# A nanobody against a bacterial SMI1/KNR4 family protein

The surface this nanobody covers on its target, a bacterial SMI1/KNR4 family protein, includes one face of a helix, a strand with exposed backbone, and a loop carrying a tyrosine. Of the nanobody's three binding loops, CDR1 meets the helix, CDR2 runs along the strand, and CDR3 reaches the tyrosine.

Target sequence: MEQLLTKTEMPEWFSYPREFLRIVEQNLLNFDPWIILEGERLRVRFGGLKKRYPNRNIIPFACREDNDDVACWDKNSRHQVIIIHDFASEGYEYVGKFDSFWDWLRTALEATIEYNE

Starting nanobody: QVQLVESGGALVQPGGSLRLSCAASGFVFRQYPMRWYRQAPGKEREWVAYIAQGIGDPSYEDSVKGRFTISRDDARNTVYLQMNSLKPEDTAVYYCAKVLSYIPDDPYASWGQGTQVTVSS

Backbone model:
């Protein structure tokens, strides 16, 4: 099982940001409560999101272990990260947004620090 | 334990302005969207404004659009509601809430004690 989505698995509009690939390559995968999605978990979540939110074009890359929040890239919001609350009724899943993967990562790291103090 | 403390409610004349604050503690504030609600005497609680996590655009109930502005300061664990062009119909107890998503009727919302806003001549 490949760690990330392969070229044949990902939609034609999507490619992984270089910054994300660097973080994964360095094995920086756990930002408690956020964890980077990989392997089987990534594919199950990707498939589930397509079924639950068919009008969204999103690629998940991380989820919270303490609730159903998922961080995703969005086709219509170039380079931005969108946070959705998975299993919410369609139309009510929106939680938040960040300008970039780096902005999301800063928030995840701050949360890790606050969560563990 | 989640704690939300609203402040800034007052008696004002129609056309006036107020700024409400809500100090949050007991949870990682930056990871949650926040919402203001209000409840007038004898009426059901209604949503007023929603502010997303991060940089997402805020949302407003139709009757307050253009008059109220929600904002947040993640560094100070505080959410604000700037209320302009106040009308007698805005008279209510205002509550801030920690919510899980955009859903207006969140059964898992955590609430403060509220702050009274009264708009009358």
């Amino acid at each position: 099982m490949e760690q990330l989505l392969t070229k044949t698995e990902m939609p034609e509009w999507f490619s992984y940001p270089r910054e994300f690939l660097r973080i994964v390559e360095q094995n920086l995968l756990n930002f408690d409560p956020w964890i980077i999605l990989e392997g089987e978990r990534l594919r199950v979540r990707f498939g589930g999101l397509k079924k639950r939110y068919p009008n969204r074009n999103i690629i998940p890359f991380a989820c919270r272990e303490d609730n159903d929040d998922v961080a995703c890239w969005d086709k219509n919001s170039r380079h931005q990260v969108i946070i959705i609350h998975d299993f919410a009724s369609e139309g009510y899943e929106y939680v938040g947004k960040f300008d970039s993967f780096w902005d999301w990562l800063r928030t995840a790291l701050e949360a890790t620090i606050e969560y563990n103090e | 334990q989640v704690q939300l403390v609203e402040s800034g409610g007052a008696l004002v004349q129609p056309g006036g302005s107020l700024r409400l604050s809500c100090a949050a503690s007991g949870f990682v504030f930056r990871q949650y969207p926040m919402r203001w609600y209000r409840q007038a005497p004898g009426k059901e609680r209604e949503w007023v404004a929603y502010i997303a996590q991060g940089i997402g655009d805020p949302s407003y109930e139709d009757s307050v659009k253009g008059r109220f502005t929600i904002s947040r300061d993640d560094a100070r664990n505080t959410v604000y509601l700037q209320m302009n062009s106040l009308k007698p119909e805005d008279t209510a107890v205002y509550y801030c809430a920690k919510v899980l998503s955009y859903i207006p009727d969140d059964p898992y919302a955590s609430w403060g004690q509220g702050t009274q806003v009264t708009v009358s001549s």

All structures and binding effects here are computed predictions, not experimental measurements. Each mutant is made from, and compared with, the parent sequence: the best design up to that point. Mutations always refer to the nanobody.

## Around the strand and its neighbors

Would ordering G54V give me a better binder than I have now? No, it is predicted to be far worse. The nanobody's Gly54 only grazes target Lys97 and Phe98, and with valine there is no reliable bound structure. CDR2 may need glycine's small size or backbone freedom here.

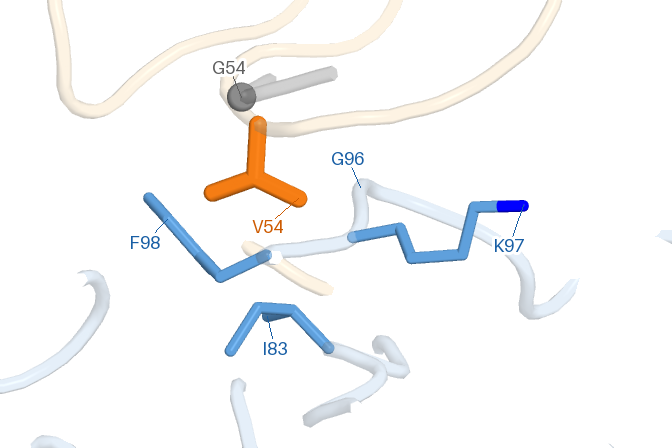
G54V overlaid on the parent's pose near target Ile83, Gly96, Lys97 and Phe98, with the old side chain gray, the new one orange and target residues blue. Dashes in these pictures mark polar contacts in a single prediction; the discussion ignores those that don't recur across predictions.

Could Q31E cost the binder some of its grip? Yes, the predicted grip loosens sharply. Binder Gln31 hydrogen-bonds to target Trp34, makes a backbone hydrogen bond to Arg64 and rests against Ala111. The mutant cannot be placed with confidence. Glutamate has nearly glutamine's shape, so a charge in this partly nonpolar spot is the likely problem.

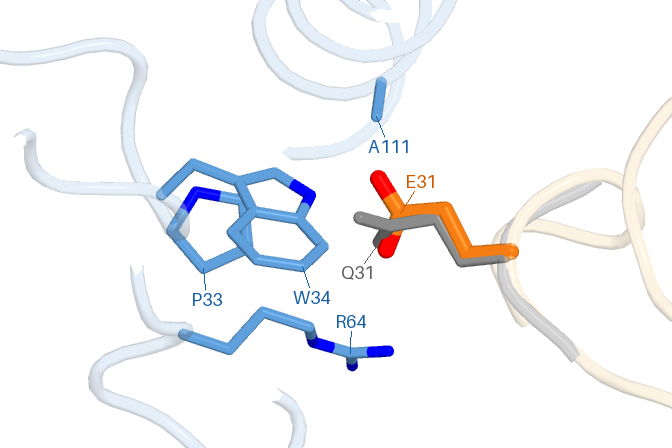
Q31E overlaid on the parent's pose, with target Pro33, Trp34, Arg64 and Ala111.

True or false: Q53H/I103Y and the parent sequence bind about equally? False; predicted binding is far worse. In the parent, Gln53 pairs its backbone with target Val95 and Lys97, while the binder's Ile103 leans on target Tyr92. No convincing complex emerges with the two new rings, and either could be responsible.

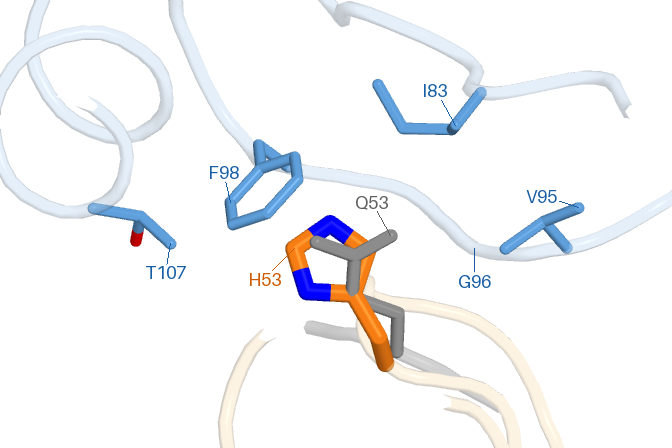
Q53H overlaid on the parent's pose, with target Ile83, Val95, Gly96 and Phe98.

In which direction does Y32H/Y102W push binding? Steeply downward, by prediction. Binder Tyr32 normally hydrogen-bonds to target Arg64, and binder Tyr102 touches target Tyr92 while pairing backbones with Tyr94. Histidine is shorter and tryptophan bulkier, but the mutant's placement is uncertain and their effects cannot be separated.

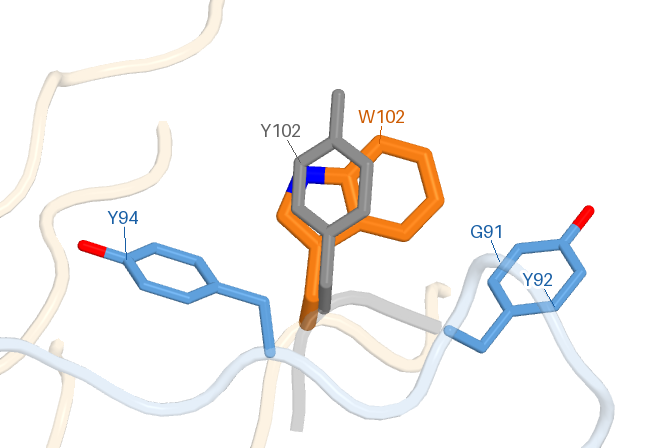
Y102W beside target Gly91, Tyr92 and Tyr94.

Would Q53Y give me a better binder? Yes, it is predicted to bind better. Tyrosine keeps the backbone bonds to target Val95 and Lys97 and the packing against Val95 and Phe98. It also reaches target Ile83 and Gly96 and hydrogen-bonds to Asp69, suggesting that a ring with a polar tip fills this mostly nonpolar site well.

Elsewhere, binder Asp57 gains a salt bridge to target Lys97, and some CDR2 and CDR3 contacts are traded for others. This mutant becomes the parent sequence.

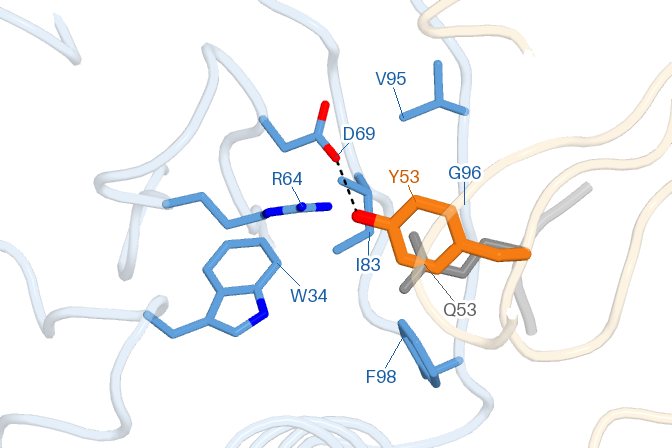
Q53Y among target Asp69, Ile83, Val95, Gly96 and Phe98.

Could I55V/Y102G weaken the binder's hold? No, the modelled grip tightens greatly. Binder Val55 keeps isoleucine's contacts with target Lys97 and Phe98 but no longer reaches Asp99. Binder Gly102 gives up packing against target Tyr92 and retains their backbone hydrogen bond.

These contacts do not explain the gain. Glycine may let CDR3 settle with less strain, but neither mutation is tested alone. Both are carried forward.

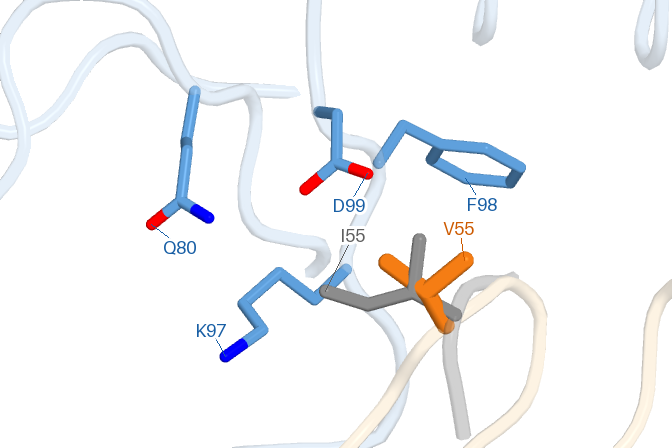
I55V beside target Gln80, Lys97, Phe98 and Asp99.

## The target's Tyr92 and Arg64

True or false: P104W leaves binding about where it is? False; the mutant is predicted to bind far worse. Binder Pro104 sits against target Tyr92, whereas tryptophan finds no lasting contact. Proline's compact, rigid ring probably helps shape CDR3 as well as touching the target.

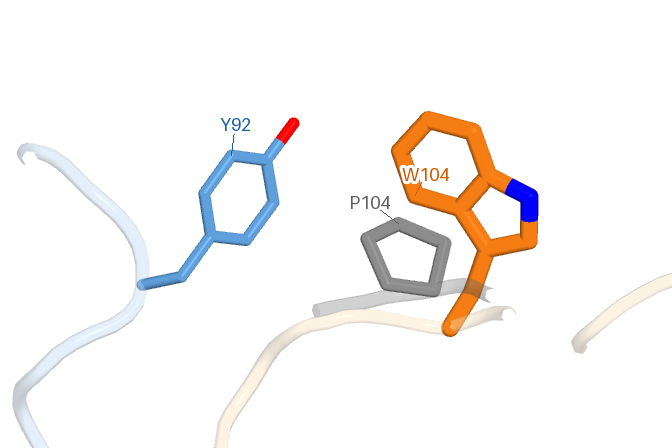
P104W beside target Tyr92.

Which way does Y32E/S101V move binding? Far downward in the prediction. The mutant has no dependable bound structure. It replaces both the tyrosine that bonds to target Arg64 and the small serine lying against target His85. Glutamate might seem a natural partner for arginine, but the accompanying valine prevents judging it separately.

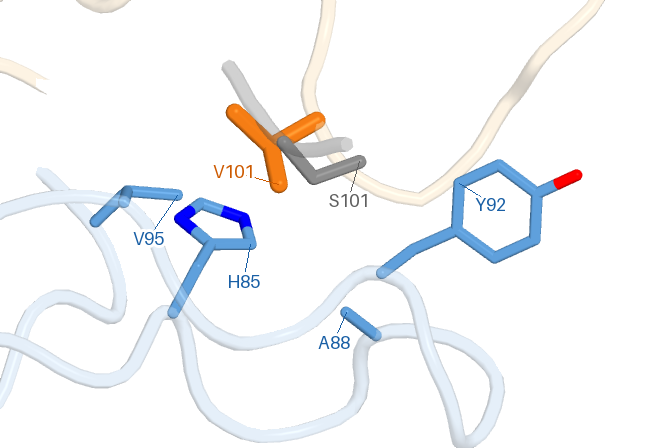
S101V among target His85, Ala88, Tyr92 and Val95.

Would ordering Y32S get me a better binder? No, a far worse one is expected. Serine loses the hydrogen bond to target Arg64 and makes no stable contact in its place, presumably because its hydroxyl cannot reach as far. Binder Gln31 gains a different hydrogen bond to that arginine but loses its backbone bond and packing there.

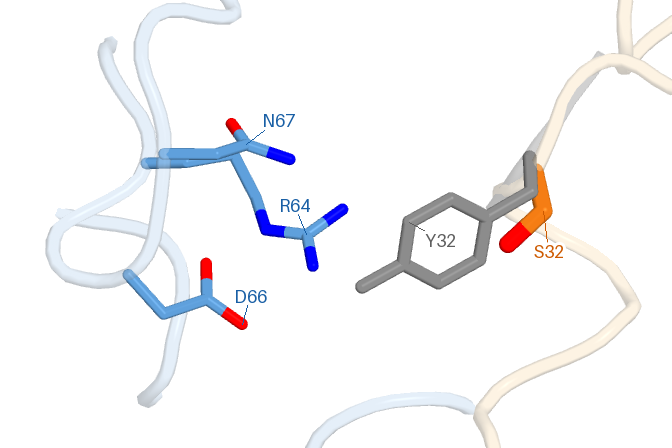
Y32S near target Arg64, Asp66 and Asn67.

Could V55G/P104S cost the binder some grip? Yes, a great deal of its predicted grip. Binder Gly55 keeps the backbone bond to target Lys97 but loses the packing against Lys97 and Phe98, and binder Ser104 lets go of target Tyr92. Losing nonpolar contact at either site could account for the drop.

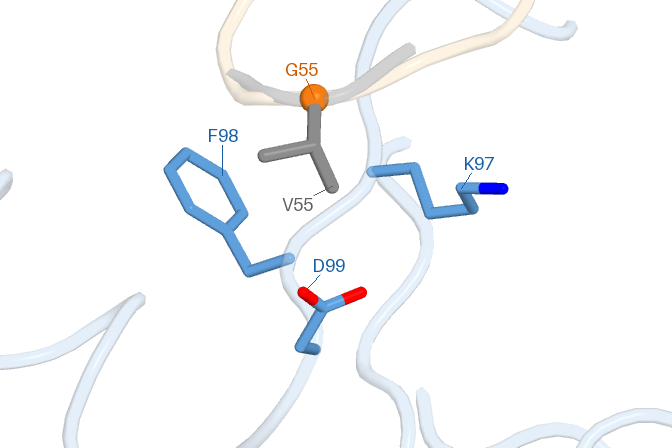
V55G beside target Lys97, Phe98 and Asp99.

True or false: Y32M binds about as well as the parent sequence? False; computed binding is far weaker. Methionine is longer than serine, yet it too loses the bond to target Arg64 and finds no steady partner. Together, these two mutants suggest that the position needs tyrosine's combination of ring and hydroxyl.

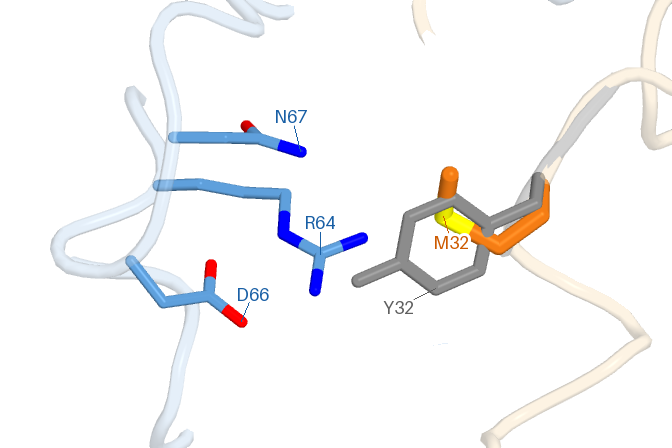
Y32M near target Arg64, Asp66 and Asn67.

## CDR2 over the target's Val95

In which direction does Y53A/L100S push binding? Strongly downward, according to the model. Binder Ala53 preserves the backbone pairing but loses target Asp69, Ile83, Gly96 and Phe98. Binder Leu100 makes a backbone hydrogen bond to target His85, which the serine only brushes. The emptied tyrosine site is a plausible cause, though both mutations may contribute.

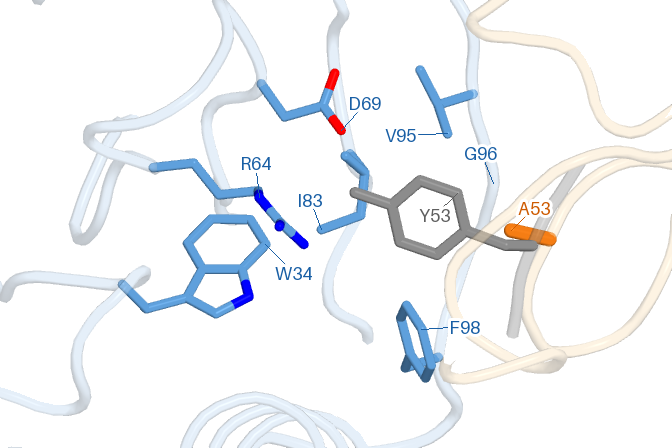
Y53A among target Asp69, Ile83, Val95, Gly96 and Phe98.

Would A52L give me a better binder than I have now? No, it is predicted to be about equivalent. Leucine keeps alanine's packing against target Tyr94 and Val95 and adds Gly96, while binder Asp57 loses a backbone hydrogen bond to target Tyr94. There seems to be room for the larger side chain but no net benefit, so alanine stays.

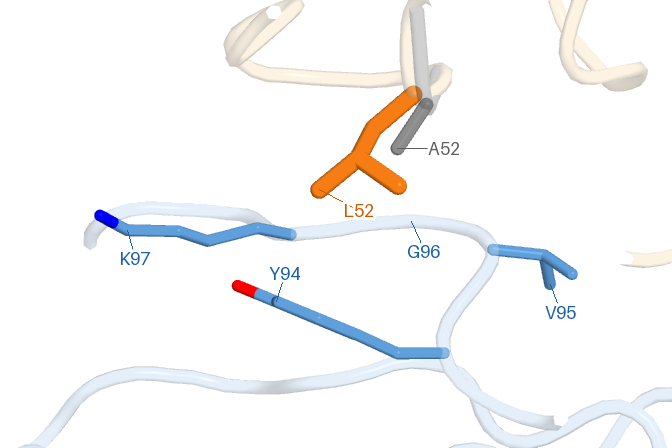
A52L along target Tyr94, Val95, Gly96 and Lys97.

## The helix face and the loop across the site

Could Q31I loosen the binder's grip? No, the predicted grip tightens. Isoleucine gives up the hydrogen bond to target Trp34 but keeps the backbone bond to Arg64 and the packing against Arg64 and Ala111. A nonpolar side chain may better suit alanine's methyl group and arginine's hydrocarbon stem.

Other contacts shift too: binder Arg30 gains packing against target Glu114, while binder Val55 slips off target Phe98. Q31I joins the parent sequence.

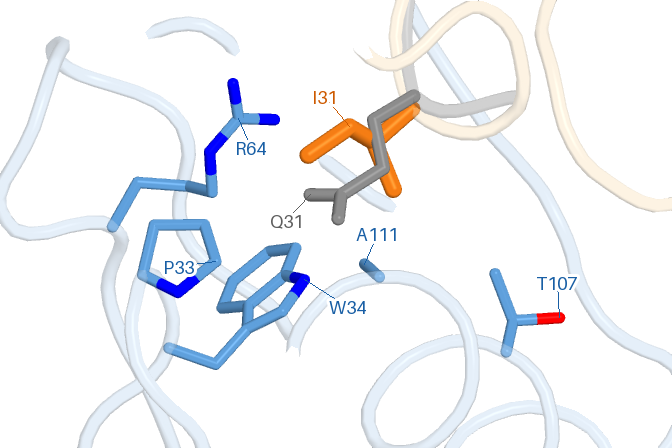
Q31I among target Trp34, Arg64, Thr107 and Ala111.

True or false: I103V and the parent sequence bind about equally? True, as modelled. Both side chains rest on target Tyr92, so isoleucine's extra carbon appears dispensable. Binder Val55 regains its contact with target Phe98 without a clear benefit, and the parent keeps Ile103.

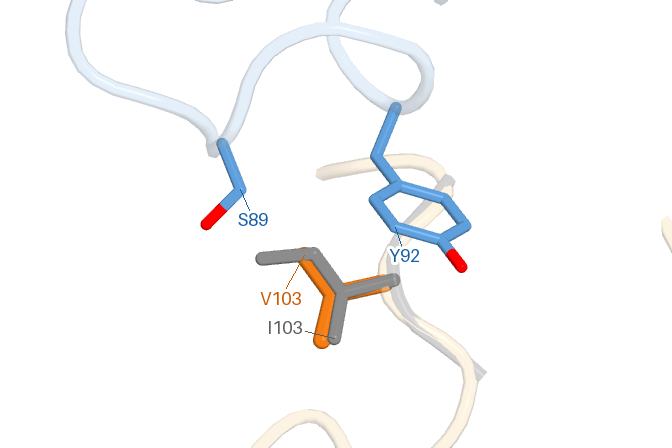
I103V beside target Ser89 and Tyr92.

Where does V28W/Y53N send binding? A long way down, the model predicts. Binder Val28 fits against Ala111, Glu114 and Tyr115 on the target helix, where tryptophan may be too large. Asparagine probably cannot span the site that binder Tyr53 fills. With two mutations and no trustworthy bound structure, both explanations remain tentative.

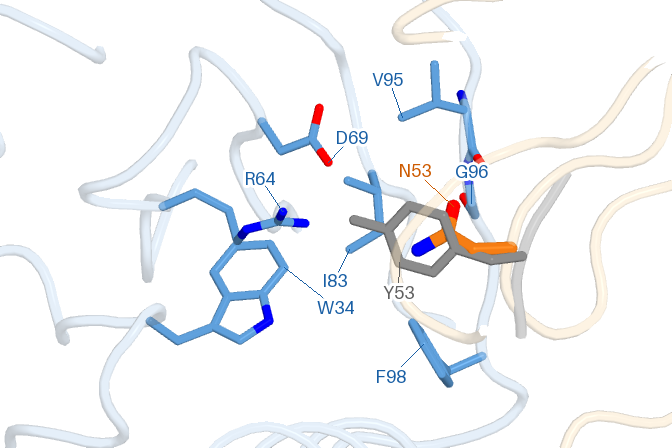
Y53N overlaid on the parent's pose, with target Asp69, Ile83, Val95 and Phe98.

Would ordering I31Y improve on what I have? No, it is predicted to bind worse. Tyrosine keeps the backbone bond to target Arg64 and the contact with Ala111, adds Thr107 and hydrogen-bonds to the backbone of Ala108. However, it stops packing against Arg64, and binder Val28 loses target Ala111 and Glu114. The large ring may displace its CDR1 neighbors, and isoleucine stays.

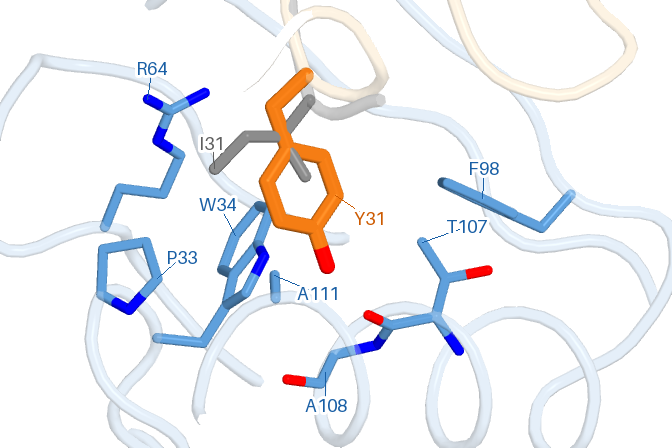
I31Y among target Trp34, Arg64, Thr107, Ala108 and Ala111.

## The whole interface

The best design is Q31I/Q53Y/I55V/Y102G. It is predicted to bind far better than the start, with a confidently modelled interface.

Final sequence: QVQLVESGGALVQPGGSLRLSCAASGFVFRIYPMRWYRQAPGKEREWVAYIAYGVGDPSYEDSVKGRFTISRDDARNTVYLQMNSLKPEDTAVYYCAKVLSGIPDDPYASWGQGTQVTVSS

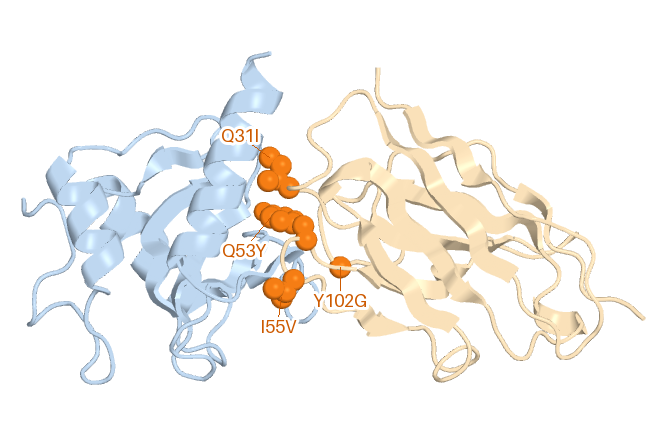
The final complex, with the target pale blue, the binder pale orange and side chains that differ from the start as orange spheres.

Along the target strand, the predictions favor backbone pairing with Val95 and Lys97, reinforced by a tyrosine at binder position 53 that packs against nonpolar residues and reaches target Asp69. Beside it, the binder does best with Gly54 and a branched nonpolar residue at 55, while position 52 accepts alanine or leucine.

In CDR1, they favor Tyr32 to engage target Arg64 and a medium-sized nonpolar residue at 31, with binder Val28 and Arg30 lying against the helix. In CDR3, the favored arrangement surrounds target Tyr92 with the backbone of binder Gly102, isoleucine or valine at 103, and Pro104, although glycine's own contribution is not isolated.

The predictions argue against a negative charge or a large ring at binder position 31, valine at 54, tryptophan at 104, and replacing Tyr32. An added contact is worth weighing against whatever its neighbors lose.